The target is the bacterial BREX-3 system P-loop-containing protein BrxF.

Target sequence: MAPPLSNQVAAKIEKARQLYHRLVIVVGPPRSGKTSALRDLHDEHGWPLVNVNLALSEKLLELTAKQRALRVARIVDDIVQDQAGDTVLLDNIEMLFHPELKQDPLRLLQSLSRNRTIVATWRGVQLGSSLTYAAPDHPEFRRFEEPQALIVSSGDVPGSSGATSTQEHSA

Starting minibinder: MAFIELKSGKSLALVGEDDDAITFLLLYIEGDDDIMKEAIKELQRRYNKPVTAEPITLNGKKFYELTVKLR

Folding the sequences together gives this model.
């Protein structure tokens, strides 16, 4: 039996502390238990939990679209720096993928993870050594090769080693 | 989509989604309900579902929280 998702994430957090990018990505489809896992970790360990879409919205809605693109990376950095402790849990990061913000969300998360252990939920799929965001036919679809992050799948993971996930098999 | 741009130039931001509801934020403007009404109409048009709006305060700032009821 696989351990609970929250326990799998906690194990990756421990491993991430020794890495250059201390980043853990919890990847899976919407409503696959990612939020519940982060909430459990928050309740158990006291690690701050941030709803990124919400925190960004309260700061970005006052700005024009151009100002949002210019400022969003600094705003995210400030939100994370305001959190106490060495580990920060980030949920609901979909706003970072919005084309008008002109961000590279993976590079942003990697940058944040240099000084802190960062856990981020991610709506997508791990396919071998690559990480995708959204479905392939979605306008915001993106593919990242070798993301330099520890990845935990919230969906069913076909095989533990050597297995390749495809769109014909749910992640 | 994370942002929905209204004809007035204001934006709705998607902040949550579950089986029961989709939740958006909109800046609150004192004395100007027209933008809130525009947002409700746009969400009703997109989702064909009941939409409610209520004021909330986050970190000392006022917003409308709009809820699209899926169930």
């Amino acid at each position: 039996m696989a351990p609970p998702l929250s326990n799998q994430v906690a194990a990756k957090i421990e491993k991430a502390r020794q890495l250059y990018h201390r980043l853990v990505i919890v990847v899976g489809p919407p409503r696959s238990g990612k939020t519940s896992a982060l909430r459990d970790l928050h309740d158990e360990h006291g690690w701050p939990l941030v709803n990124v879409n919400l925190a960004l919205s309260e700061k970005l809605l006052e700005l024009t679209a151009k100002q949002r693109a210019l400022r969003v990376a600094r705003i995210v950095d400030d939100i994370v720096q305001d959190q106490a402790g060495d580990t920060v849990l980030l949920d609901n990061i979909e706003m970072l993928f919005h084309p008008e913000l002109k961000q590279d969300p993976l590079r942003l998360l990697q940058s944040l993870s240099r000084n802190r252990t960062i856990v981020a939920t991610w709506r997508g799929v791990q396919l071998g050594s690559s990480l995708t965001y959204a479905a392939p036919d979605h306008p915001e679809f993106r593919r990242f090769e070798e993301p330099q992050a520890l990845i935990v799948s919230s969906g069913d993971v076909p095989g533990s080693s050597g297995a390749t996930s495809t769109q014909e098999h749910s992640a | 989509m994370a942002f929905i741009e209204l004809k007035s130039g204001k934006s709705l931001a998607l902040v949550g989604e579950d089986d029961d509801a989709i939740t958006f934020l909109l800046l609150y403007i004192e004395g100007d309900d027209d933008i809130m009404k525009e947002a409700i109409k746009e969400l009703q048009r997109r989702y064909n579902k009941p939409v409610t709006a209520e004021p909330i305060t986050l970190n000392g700032k006022k917003f409308y929280e709009l809820t699209v009821k899926l169930r």

All structures here, and all verdicts on whether binding rises, falls or holds, are computed rather than measured.

## Candidate 1

With leucine in place of the binder's Ala2, asparagine in place of Val15 and lysine in place of Leu26, we'd expect weaker binding than for the starting design, our first template. In the template, Ala2 rests against the target's Met95 and His98, and Val15 against its Leu54, while Leu26 only grazes the surface. Polar asparagine may suit Leu54 poorly, but this candidate cannot be placed reliably on the target.

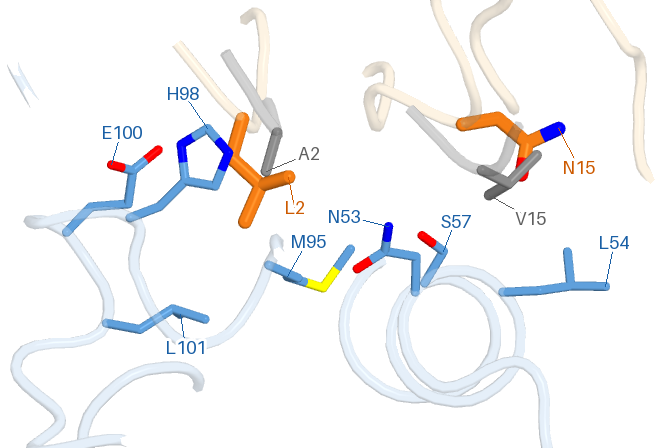
Leucine in place of Ala2 and asparagine in place of Val15, with old side chains gray, new ones orange, and target residues, including Leu54, Met95 and His98, blue. The close-ups each come from a single predicted structure, whose polar contacts are dashed; the text counts only contacts that most of the models share.

## Candidate 2

With isoleucine in place of Ala2 and tyrosine in place of Phe3, predicted affinity declines sharply. Phe3, on the binder's first strand, nestles among the target's Leu60, Leu61, Arg68 and Met95. This largely oily patch may resist an added hydroxyl, though no trustworthy complex emerges and isoleucine could also be responsible.

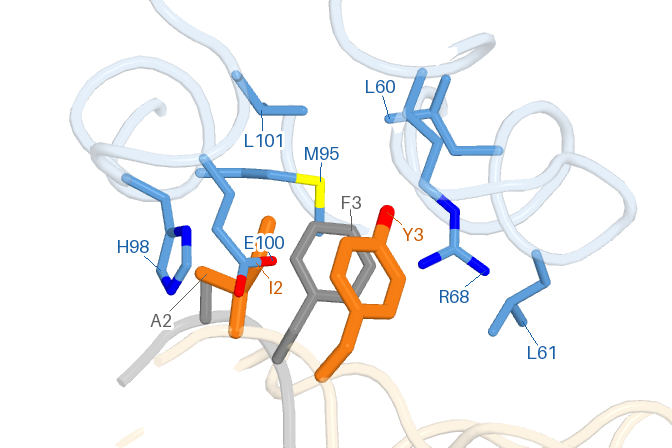
Tyrosine in place of Phe3 and isoleucine in place of Ala2, with target Leu61, Arg68, Met95 and His98.

## Candidate 3

Leucine in place of Ala13, arginine in place of Glu17 and leucine in place of Phe63 leave the binder's predicted hold far looser. The template's Ala13 and Phe63 both touch the target's Leu61, and Glu17 lies near its Arg123. Crowding at position 13 and charge repulsion at 17 are plausible, but the new arrangement is uncertain.

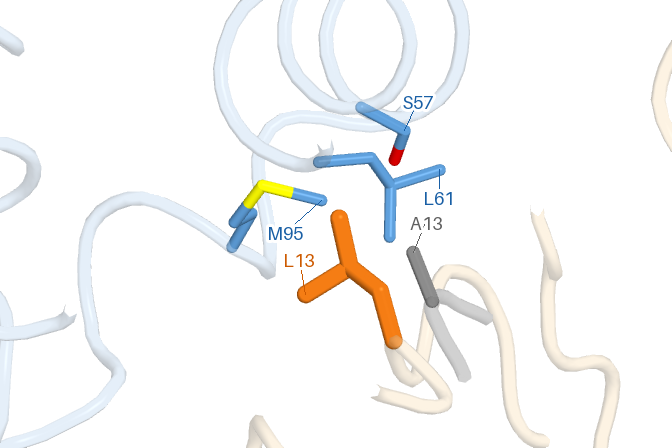
Leucine in place of Ala13, with target Ser57, Leu61 and Met95.

## Candidate 4

When aspartate in place of Ser11 and serines in place of Gly16 and Leu58 are modeled, the complex is stabilized. On the second strand, position 11 trades a hydrogen bond to the target's Arg68 for a salt bridge. Ser58 hydrogen-bonds to the target's Glu58, which leucine only brushed, while Ser16 makes no lasting contact. Either new polar interaction could explain the gain. This candidate becomes the template.

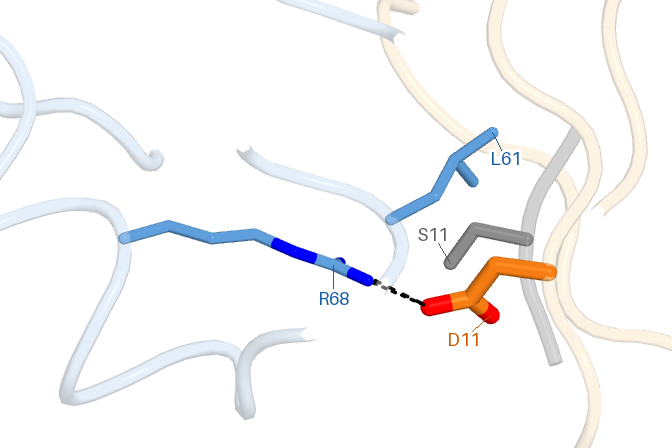
Aspartate in place of Ser11, with target Leu61 and Arg68.

## Candidate 5

With isoleucine in place of Ala13 and tyrosine in place of Phe63, predicted binding weakens greatly. Tyr63 keeps phenylalanine's partners. Ile13 reaches beyond the target's Leu61 to its Ser57, Leu60 and Met95, but the binder's Phe3 loses both of those leucines. The branched side chain may be displacing its neighbor, so touching more of the target need not help.

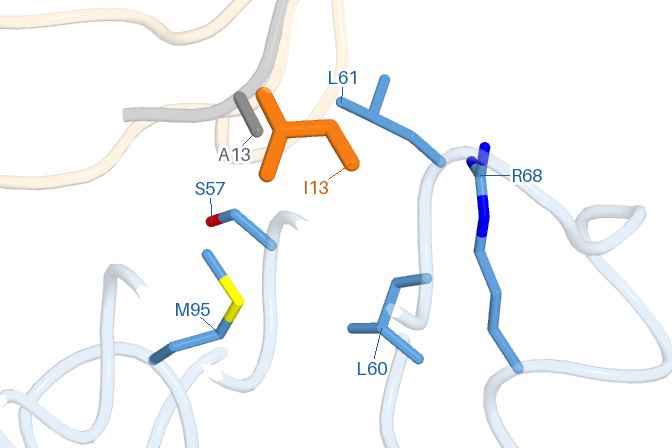
Isoleucine in place of Ala13, with target Ser57, Leu60, Leu61 and Met95.

## Candidate 6

For the candidate with tyrosine in place of Asp20, aspartate in place of Leu25 and alanine in place of Leu27, we'd expect weaker binding than the template's. Leu25, on the third strand, covers the target's Leu54, Ser57, Glu58 and Leu61; aspartate retains only Ser57, adding a hydrogen bond. Ala27 no longer rests on the target's Glu62, and position 20 stays peripheral. Lost packing probably outweighs the new bond.

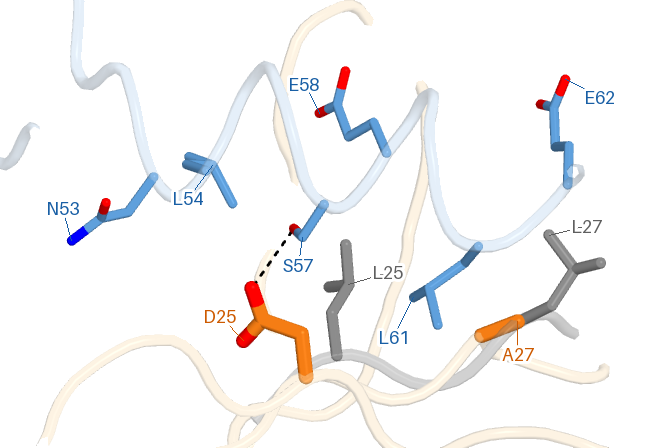
Aspartate in place of Leu25 and alanine in place of Leu27, with target Leu54, Ser57, Leu61 and Glu62.

## Candidate 7

With isoleucine in place of Val15 and asparagine in place of Phe63, computed affinity improves greatly. Ile15 keeps a backbone hydrogen bond to the target's Asn53 and contact with its Leu54, and now also leans on Asn53. Asn63 gives up the target's Glu58 and Leu61, while the binder's Asp18 gains a salt bridge to target Arg31. Isoleucine seems the likelier contributor, but neither mutation is tested alone. Both pass into the new template.

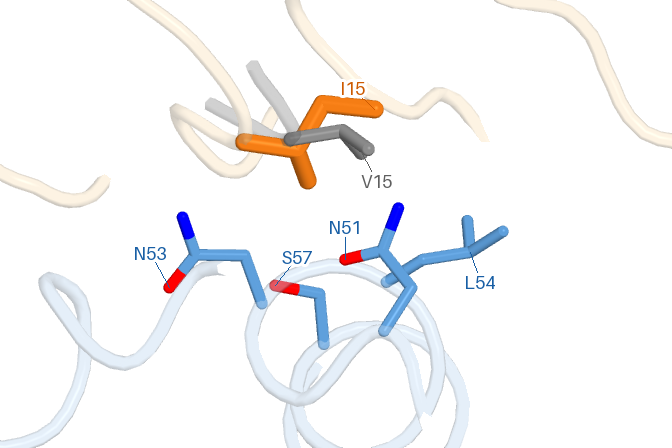
Isoleucine in place of Val15, with target Asn51, Asn53 and Leu54.

## Candidate 8

Serine in place of Asp11 and aspartate in place of Ala13 leave the modeled hold much looser. The first removes the salt bridge to the target's Arg68, and the second puts a charge where alanine met its Leu61. Stripping water from a charge is costly, which may matter here, although the new contacts cannot be established.

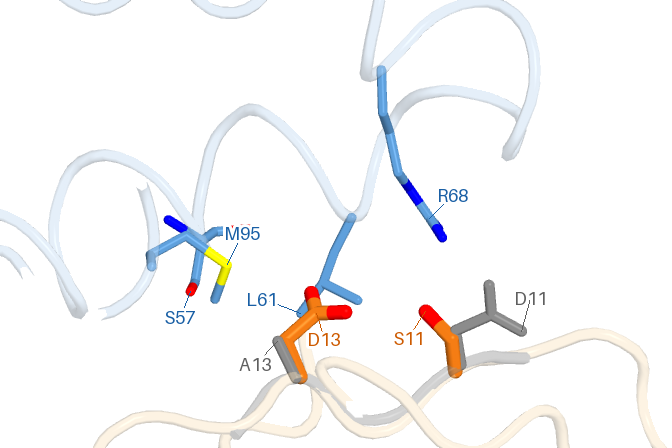
Aspartate in place of Ala13 and serine in place of Asp11, overlaid on the template's pose, with target Ser57, Leu61 and Arg68.

## Candidate 9

When aspartate in place of Leu12, glycine in place of Ile15 and tryptophan in place of Asn59 are modeled, the complex is severely destabilized. Leu12 and Asn59 only skim the target, whereas Ile15 fits against its Asn53 and Leu54. Glycine removes that side chain and, like aspartate, forms strands poorly. The second strand may suffer, but there is no dependable structure to confirm it.

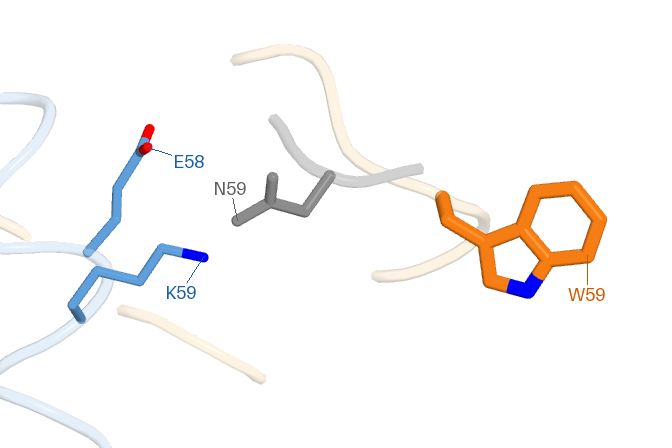
Tryptophan in place of Asn59, overlaid on the template's pose, with target Glu58 and Lys59.

## Candidate 10

With serine in place of Asp11, aspartate in place of Ala13 and phenylalanine in place of Asn63, predicted binding improves. The binder shifts, and Asp13 takes over the salt bridge to the target's Arg68, hydrogen-bonds to its Ser57 and touches its Leu61 and Met95. Ser11 hydrogen-bonds to the same arginine, and Phe63 again covers target Glu58 and Leu61.

Only Phe63 separates this design from candidate 8, so the ring is decisive in this setting, perhaps by supporting a pose in which Asp13 finds polar partners. This is now the template.

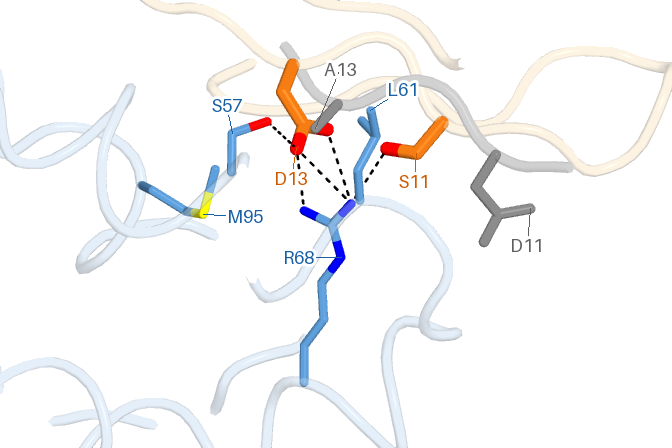
Aspartate in place of Ala13 and serine in place of Asp11, with target Ser57, Leu61, Arg68 and Met95.

## Candidate 11

With arginine in place of Asp13, phenylalanine in place of Glu17 and lysine in place of Leu26, we'd expect far weaker binding. The template's Asp13 pairs with target Arg68, and its Glu17 with target Arg31 and Arg123. No clear binding mode is found, plausibly because both acids are gone and position 13 now offers a like charge.

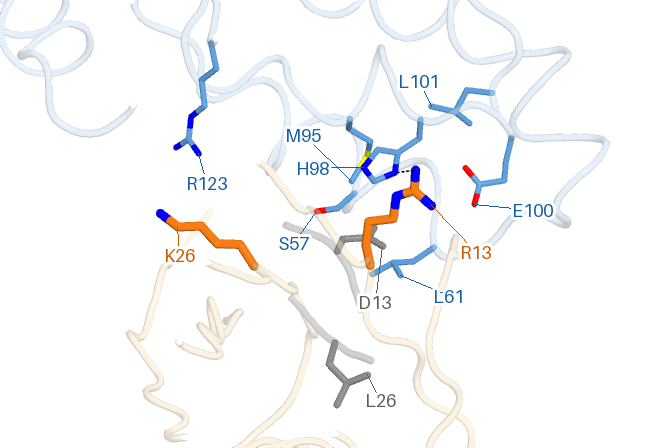
Arginine in place of Asp13 and lysine in place of Leu26, with target Ser57, Leu61 and Met95.

## Candidate 12

For the candidate with glutamine in place of Glu17 and tyrosine in place of Phe63, predicted affinity holds about steady. Gln17 exchanges the salt bridges for a hydrogen bond to the target's Arg123, and Tyr63 still lies on its Glu58 and Leu61. These conservative mutations appear tolerated together, which points suspicion at Ile13 in candidate 5. The template is unchanged.

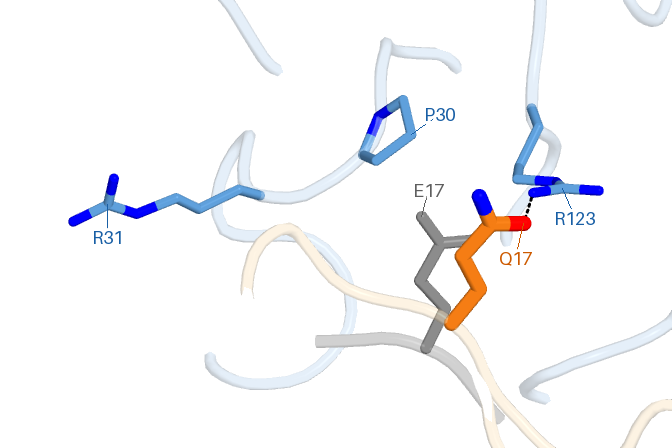
Glutamine in place of Glu17, with target Pro30, Arg31 and Arg123.

## Candidate 13

Histidine in place of Phe3, glutamate in place of Ser11 and tyrosine in place of Asp13 leave the computed hold far looser. The template's Phe3 sits among the target's Ala65, Arg68, Met95, His98 and Leu101. Histidine is more polar, and tyrosine brings bulk without aspartate's charge. Either could hurt, but the candidate's placement is too uncertain to tell.

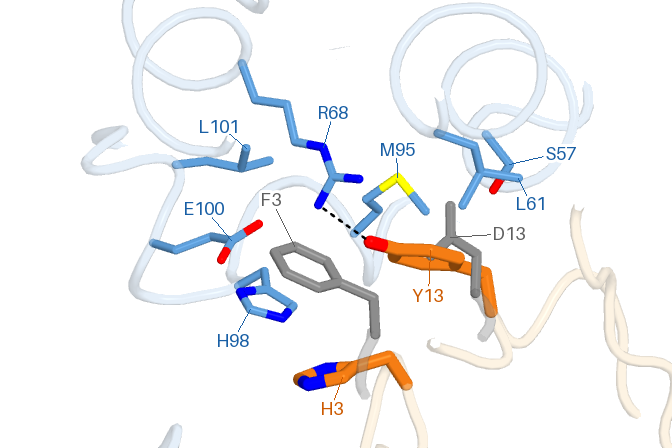
Tyrosine in place of Asp13 and histidine in place of Phe3, with target Ser57, Arg68, Met95 and His98.

## Candidate 14

When tyrosine in place of Phe3, lysine in place of Ile22 and arginine in place of Ser58 are modeled, the complex is strongly destabilized. Tyr3 touches only the target's Arg68 and Glu100, losing the nonpolar partners and a backbone hydrogen bond to its His98. The binder's Met1 also loses contacts. Arg58 swaps a hydrogen bond for packing against target Leu54 and Glu58, and position 22 stays off the interface. Disruption around position 3 seems the likeliest cause.

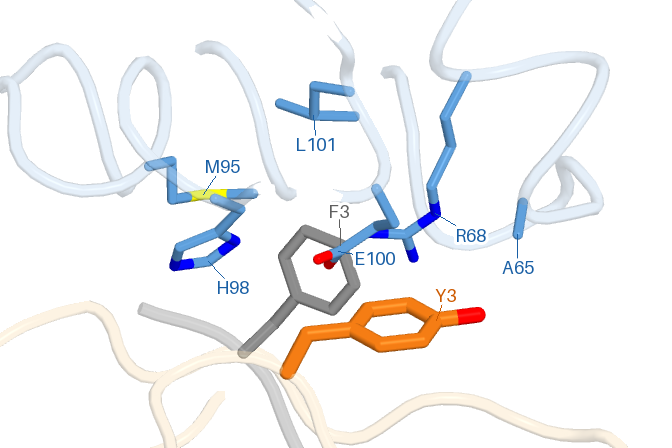
Tyrosine in place of Phe3, with target Arg68, Met95, His98 and Glu100.

## Candidate 15

With leucine in place of Phe3, valine in place of Asp18 and proline in place of Leu27, predicted binding weakens greatly. Leucine may not fill the ring's space, and proline may distort the loop that meets the target's Glu62. Asp18 has only a glancing contact to lose. Without a credible complex, these explanations remain conjecture.

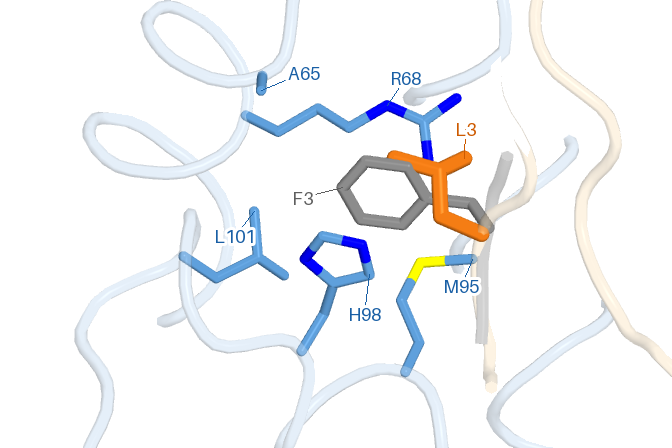
Leucine in place of Phe3, overlaid on the template's pose, with target Ala65, Met95 and Leu101.

## What BrxF wants from a binder

The best design is candidate 10, predicted to bind far better than the start. It differs from the start by carrying Asp13, Ile15, Ser16 and Ser58.

Final sequence: MAFIELKSGKSLDLISEDDDAITFLLLYIEGDDDIMKEAIKELQRRYNKPVTAEPITSNGKKFYELTVKLR

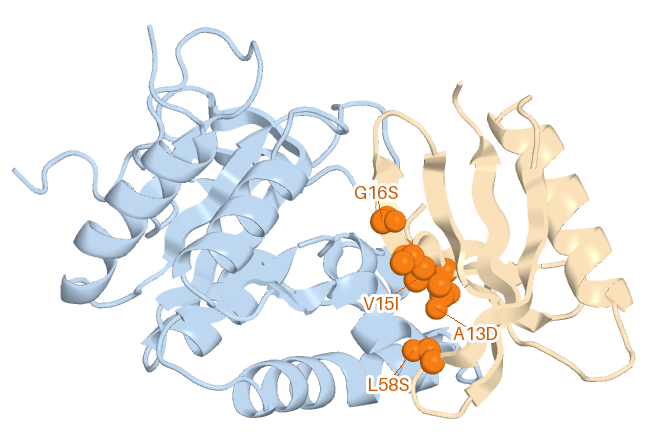
The final complex, with the target pale blue, the binder pale orange and side chains that differ from the start as orange spheres.

The predictions favor nonpolar packing along the target's helices: the binder's Phe3 against target Met95 and Leu101, Ile15 against target Leu54, and Leu25 against target Leu61. Backbone hydrogen bonds to the target's Asn51, Asn53 and His98 accompany these contacts.

They also favor matched polar groups, with binder Ser11 and Asp13 facing target Arg68, Ser58 facing target Glu58, and glutamate or glutamine at position 17 facing target Arg123. Context matters: Asp13 fares well with phenylalanine or tyrosine at binder position 63, but poorly with asparagine there.

They disfavor designs that replace Phe3, put larger side chains at position 13, or strip nonpolar bulk from positions 15 and 25. Because those mutations all arrive alongside others, these cautions describe trends rather than isolated effects.